# Side-chain swaps in a minibinder against a PPOX class F420-dependent oxidoreductase

Target, a PPOX class F420-dependent oxidoreductase from Dactylosporangium: MSTLDILGRRKQVSLTTFRKDGRPVATPVWHAIDGGQVLIVTEPGSGKVKRLRNSGRVVLAPCDIRGRVPAGAPTFEGTARLVEDPEGVARVRAAIARRYVSARFGYFVNRLLRRTNDSIGIVVTL

Starting binder, 66 residues: PSKAEIFTFFFFLNVFLRNRRQAFYASLKARGGDDSEEGMDAEDRLSAAFEEIFTLQDDILEEILA

Folding the sequences together gives this model.
């Protein structure tokens, strides 16, 4: 079973980003597998994005809804890049929306409230 | 509950949580904490709580539509 198959079987994966001093911070994220890469959308103001501006090093692992990684679960090192241009963000959001009804619902809510989708994309190469 | 009742609940829940998150980020920025490790940890905890809630929402919606 491939790395992408293991990650793709979960609604959430644990995304580890790193502080400047090297300490890891793991957070659960929604993800979509596309073109051999892992696509993630999140808030620009989140800590994970700020850490990724300093270092693109990441580790992915399968996790439960609370972000807990099962004992003995495989971990996968990779490199992340941020996607900030509107067209690129829209493509990542579309990939997420194809996978999660709640994402489509959330985008619809923002449209009804006449609010922008203030999102940033993360593209992980393993 | 009906599909309409569930969607209505999730609509207002999403609005409420977005407003609370925006208020949190505004408060953190006003205190100068948004670039500290403590502030970034707090932002991550909030993001994780949203991810959990919206994943539960996704599970519920998928179950109902199945």
């Amino acid at each position: 079973m491939s790395t992408l198959d293991i990650l793709g079987r979960r609604k959430q994966v644990s995304l580890t980003t790193f502080r400047k001093d090297g300490r890891p911070v793991a957070t659960p994220v929604w993800h979509a597998i596309d073109g051999g890469q892992v696509l993630i959308v999140t808030e620009p103001g989140s800590g994970k994005v700020k850490r990724l501006r300093n270092s693109g090093r990441v580790v992915l692992a399968p996790c439960d809804i609370r972000g807990r990684v099962p004992a003995g679960a495989p971990t996968f090192e990779g490199t992340a890049r941020l996607v900030e241009d509107p067209e690129g963000v829209a493509r990542v959001r579309a990939a997420i929306a194809r996978r999660y009804v709640s994402a489509r619902f959330g985008y619809f809510v923002n449209r009804l409230l006449r609010r922008t989708n203030d999102s940033i994309g993360i593209v992980v190469t393993l | 509950p009906s599909k309409a009742e569930i969607f209505t609940f999730f609509f207002f829940l999403n609005v409420f949580l977005r407003n609370r998150r925006q208020a949190f980020y505004a408060s953190l920025k006003a205190r100068g904490g948004d670039d500290s490790e403590e502030g970034m940890d707090a932002e991550d905890r909030l993001s994780a709580a949203f991810e959990e809630i919206f994943t539960l929402q996704d599970d519920i919606l998928e179950e109902i539509l199945a």

The binder's helix 1 rests on target F105 and V109. Its helix 2 runs from a basic patch on the target (R19, R23, K50, R51), across P28 to W30, to K11 and the backbone of V101 and S102.

All structures and outcomes here come from computational predictions of the interface, not from measurement. Each candidate makes one swap in the baseline, the best binder so far, and is compared with it.

## 1. D to I at position 58

Predicted binding is greatly reduced with isoleucine. In helix 2, D58 forms a salt bridge with target K11 and hydrogen bonds to the backbone of V101 and S102. An isoleucine side chain can do neither, and the candidate cannot be placed reliably on the target.

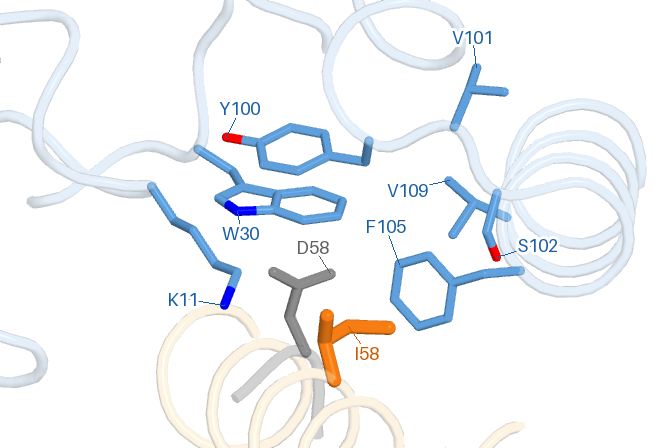
D (gray) to I (orange) at position 58, with target K11, V101 and S102 in blue. Here and below, any dashes link polar atoms that lie close in one sampled model; the text follows the consensus of the predictions, so the two can differ.

## 2. F to L at position 11

The leucine candidate is predicted to bind worse. This helix 1 position still touches target V109, but binder F10 leaves target F105 and binder D44 leaves target G47. The smaller side chain may shift how the binder sits.

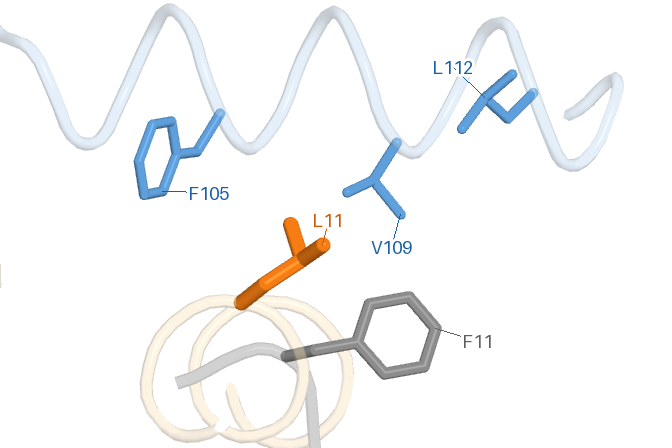
F to L at position 11, with target F105, V109 and L112.

## 3. D to V at position 58

With valine, predicted binding is much weaker. Again no reliable bound arrangement emerges, suggesting that a branched hydrocarbon cannot replace aspartate's polar links to target K11 and the nearby backbone.

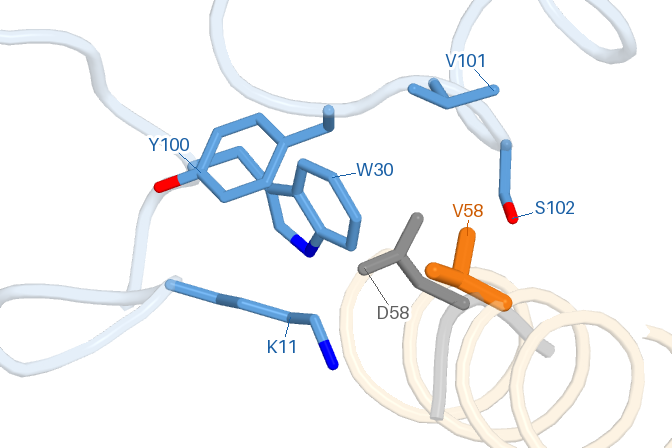
D to V at position 58, with target K11, V101 and S102.

## 4. F to W at position 11

Tryptophan reduces predicted binding. The larger ring adds target F108 and L112 to the V109 contact, but binder D44 loses its hydrogen bonds to the backbone of target G47 and K48. Extra local packing may come at the expense of fit elsewhere.

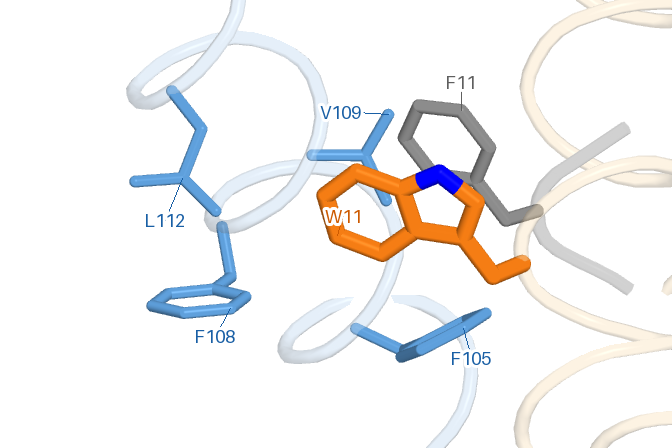
F to W at position 11, with target F108, V109 and L112.

## 5. E to W at position 37

Predicted binding is weaker with tryptophan here. E37, in helix 2, forms salt bridges with target R19 and R23, whereas W37 only lies against R19. Lost charge pairing probably outweighs any relief of repulsion from target D21.

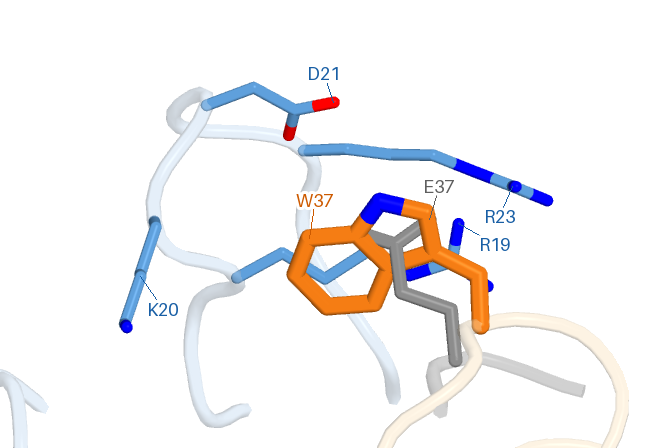
E to W at position 37, with target R19, D21 and R23.

## 6. E to L at position 51

Leucine improves predicted binding, and this candidate becomes the baseline. In helix 2, E51 touches target V29 and W30 and hydrogen bonds to the W30 backbone. L51 gives up that bond but extends the packing to target Q12 and P28. This largely nonpolar patch appears to suit leucine better than a charged group.

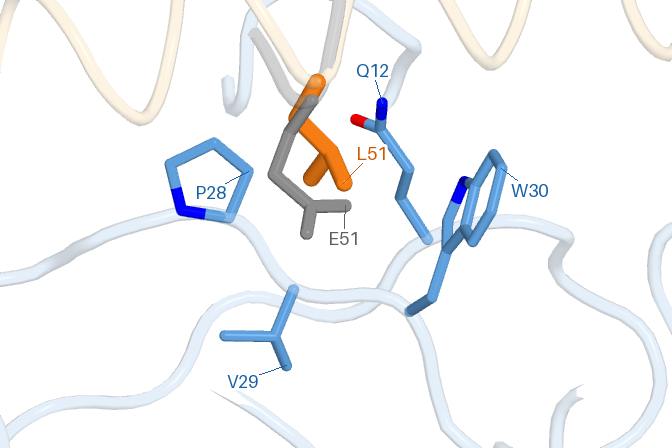
E to L at position 51, with target Q12, P28, V29 and W30.

## 7. D to S at position 58

The serine candidate is predicted to bind worse. S58 keeps the hydrogen bonds to the backbone of target V101 and S102 but loses the K11 salt bridge and Y100 contact. A small hydroxyl seems to do only part of aspartate's job.

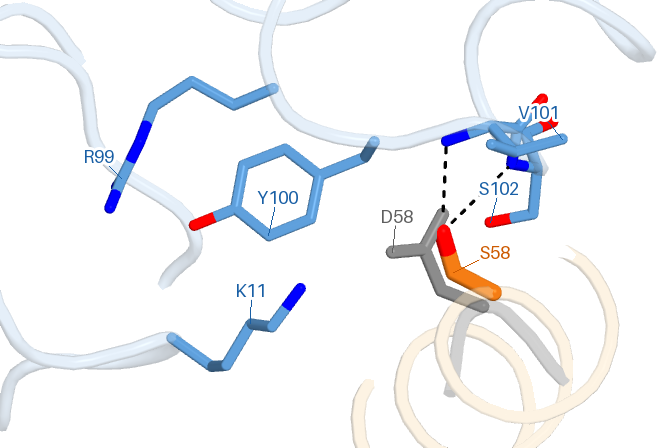
D to S at position 58, with target K11, Y100, V101 and S102.

## 8. E to D at position 43

Predicted binding is sharply reduced by aspartate. Binder E43, in helix 2, touches target S46 and hydrogen bonds to the G47 backbone, while D43 keeps only the S46 contact. With charge conserved, shorter reach is the likely cause.

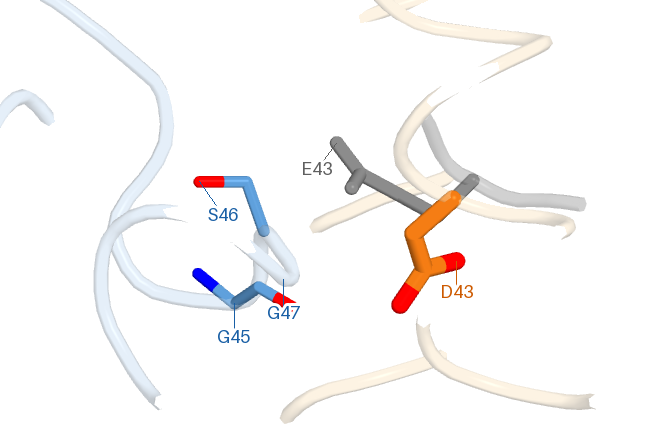
E to D at binder position 43, with target G45, S46 and G47.

## 9. L to D at position 61

Aspartate here makes predicted binding far weaker. L61, late in helix 2, lies against target V101 and F105, but D61 reaches only V101. Placing a charge beside these hydrophobic residues is probably costly.

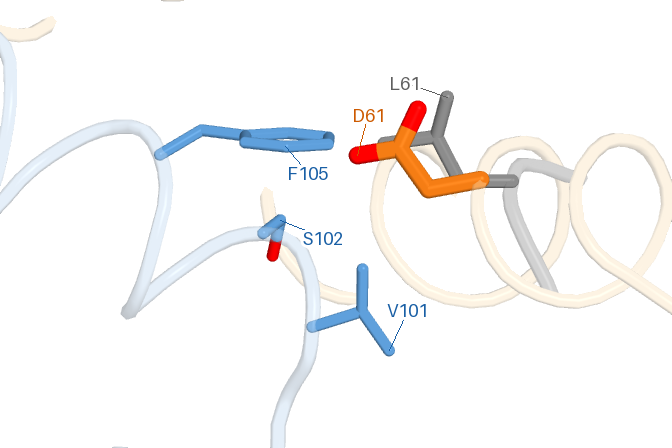
L to D at position 61, with target V101, S102 and F105.

## 10. M to D at position 40

This candidate is predicted to bind much worse. M40, in helix 2, rests against target G47 and K50, and D40 trades that packing for a salt bridge with K50. Methionine's long nonpolar chain appears to be worth more than another charge pair.

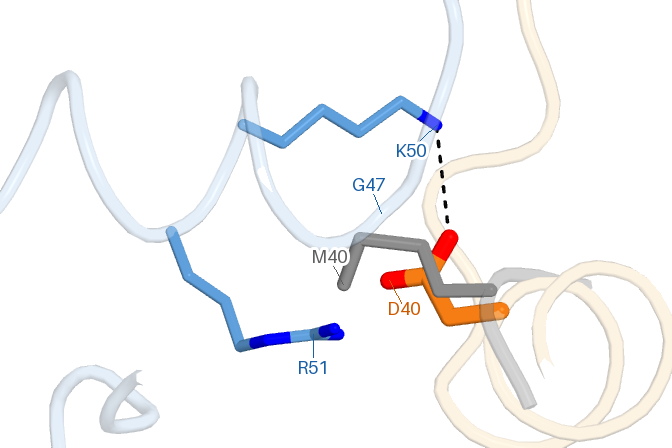
M to D at position 40, with target G47, K50 and R51.

## 11. D to Y at position 59

Predicted binding is essentially unchanged with tyrosine, so the baseline stays. This helix 2 position loses its salt bridge with target K11, still touches that lysine, and gains contact with I65. The loss and gain may cancel.

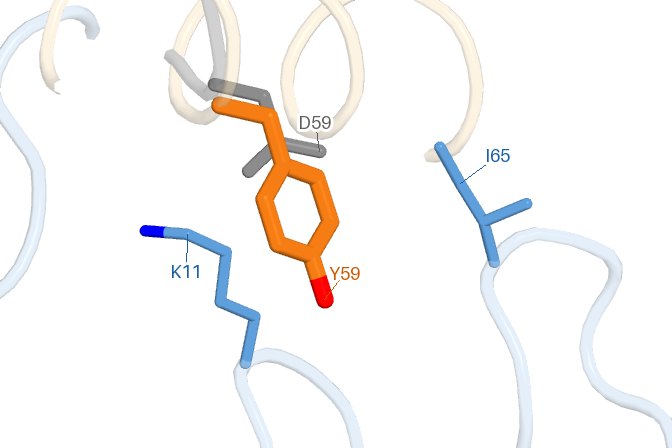
D to Y at position 59, with target K11 and I65.

## 12. F to Y at position 54

With tyrosine, predicted binding is stronger, and the swap is carried forward. At this helix 2 position, both residues lie against target W30 and hydrogen bond to S102 through their own backbone. Helix 1 contacts rearrange around target F105, V109 and L113, but nothing clearly explains the gain.

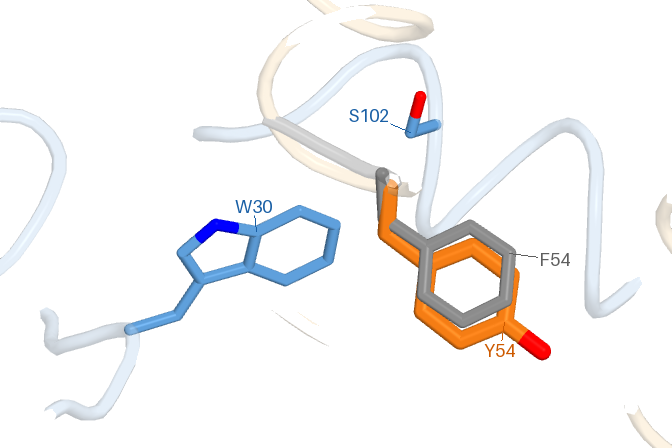
F to Y at position 54, with target W30 and S102.

## 13. D to Q at position 44

Glutamine greatly reduces predicted binding. D44, in helix 2, touches target T27 and forms a salt bridge with R51. Q44 instead meets target V25 and hydrogen bonds to the A26 backbone, apparently a poor substitute for charge pairing in this basic patch.

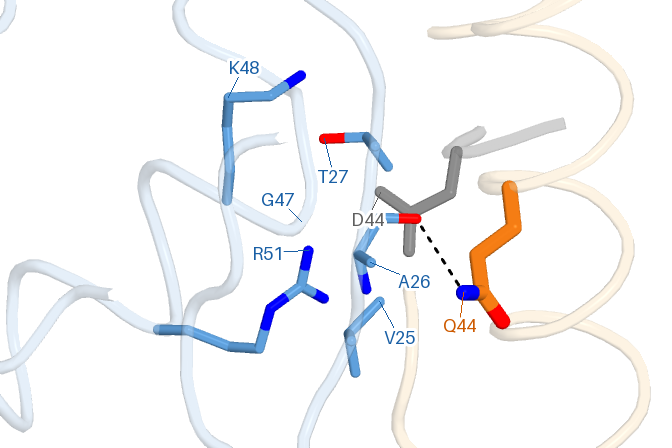
D to Q at position 44, with target V25, A26, T27 and R51.

## 14. V to W at position 15

Tryptophan leaves predicted binding about the same and is not kept. Either residue at this helix 1 position touches target L113, and the added bulk finds no new partner.

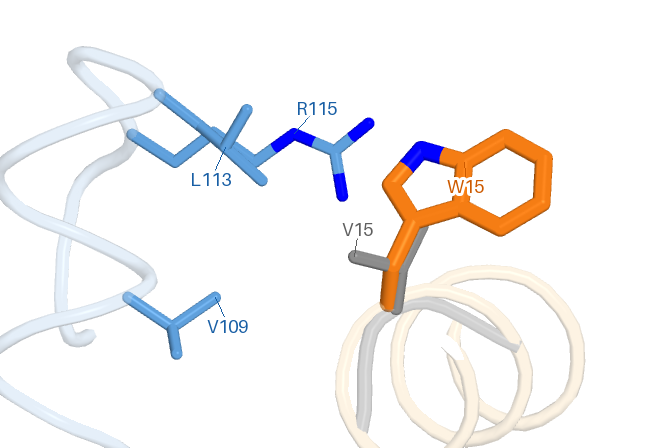
V to W at position 15, with target V109, L113 and R115.

## 15. F to L at position 7

The leucine candidate is predicted to bind better and becomes the baseline. Both side chains only graze target F105 from helix 1. Elsewhere, binder F11 gains contact with target L113 and binder L61 with target S102, so the benefit may be indirect.

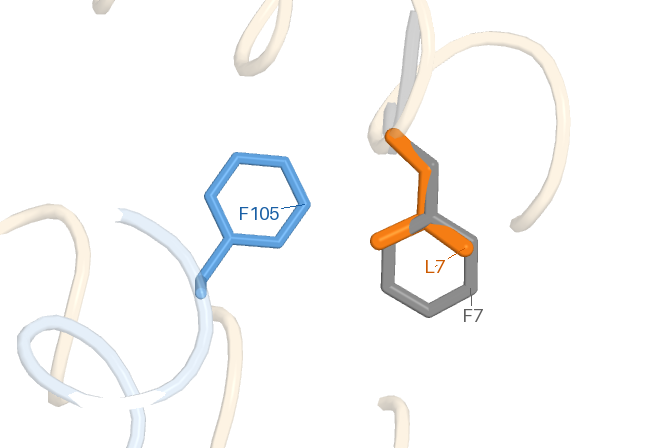
F to L at position 7, with target F105.

## 16. D to F at position 58

Predicted binding is far weaker with phenylalanine. The ring touches target K11, Y100 and V101, and the residue's own backbone hydrogen bonds to S102. However, aspartate's salt bridge and its bonds to the target backbone are gone, and packing seems unable to replace them.

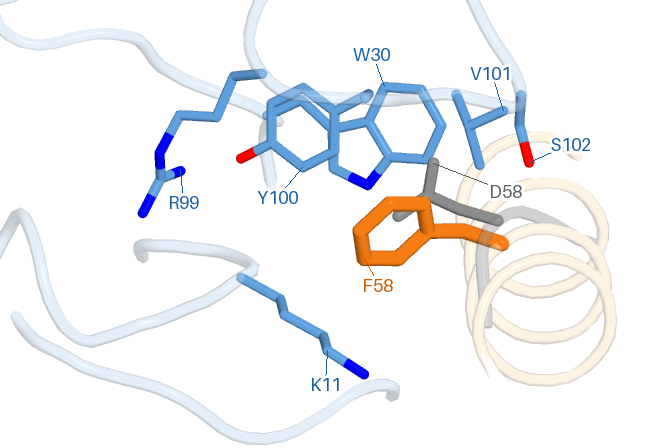
D to F at position 58, with target K11, Y100, V101 and S102.

## 17. R to H at position 18

Histidine makes no appreciable difference to predicted binding, and the baseline stands. R18, in helix 1, lies against the like-charged target R115 and hydrogen bonds to the T116 backbone. H18 keeps only the R115 contact, so eased repulsion may offset the lost bond.

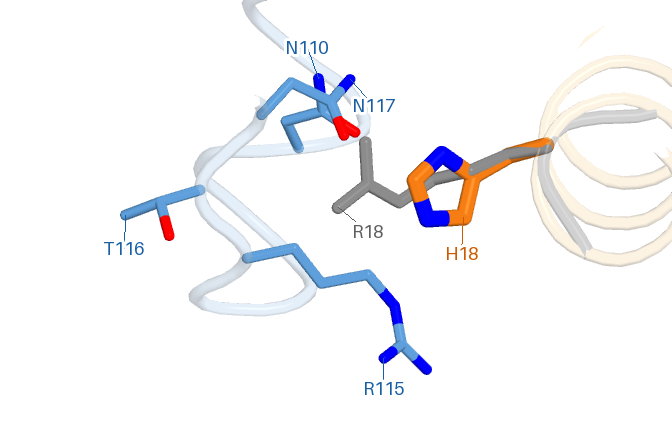
R to H at position 18, with target R115 and T116.

## The best design

The best design combines E to L at position 51, F to Y at position 54 and F to L at position 7. It is predicted to bind far better than the starting binder, and its interface is modelled with confidence.

Final sequence: PSKAEILTFFFFLNVFLRNRRQAFYASLKARGGDDSEEGMDAEDRLSAAFLEIYTLQDDILEEILA

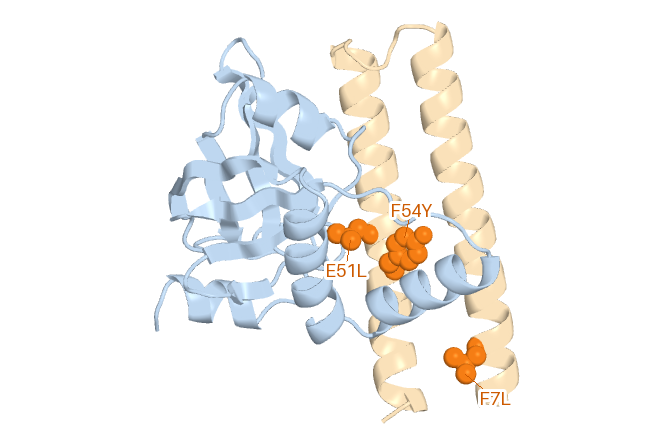
The whole final complex, with the target in pale blue, the binder in pale orange and side chains that differ from the start as orange spheres.

## What this target wants from a binder

The predictions favor precisely placed acids along helix 2. Binder D58 pairs with target K11 and the backbone of V101 and S102, binder D44 with target R51, and binder E37 with target R19 and R23. Binder position 43 appears to need glutamate's length to reach the target G47 backbone.

Between these acids, the predictions favor uncharged packing: methionine at 40 against target G47 and K50, leucine at 51 on target P28 to W30, tyrosine at 54 on target W30, and leucine at 61 on target V101 and F105. In helix 1, they prefer phenylalanine at 11 and leucine at 7. Binder positions 15, 18 and 59 each tolerate the one swap tried.

The predictions argue against hydrophobic residues at binder position 58, removing or shortening the key acids, and aspartate at 40 or 61. Added bulk or a new salt bridge does not by itself improve predicted binding.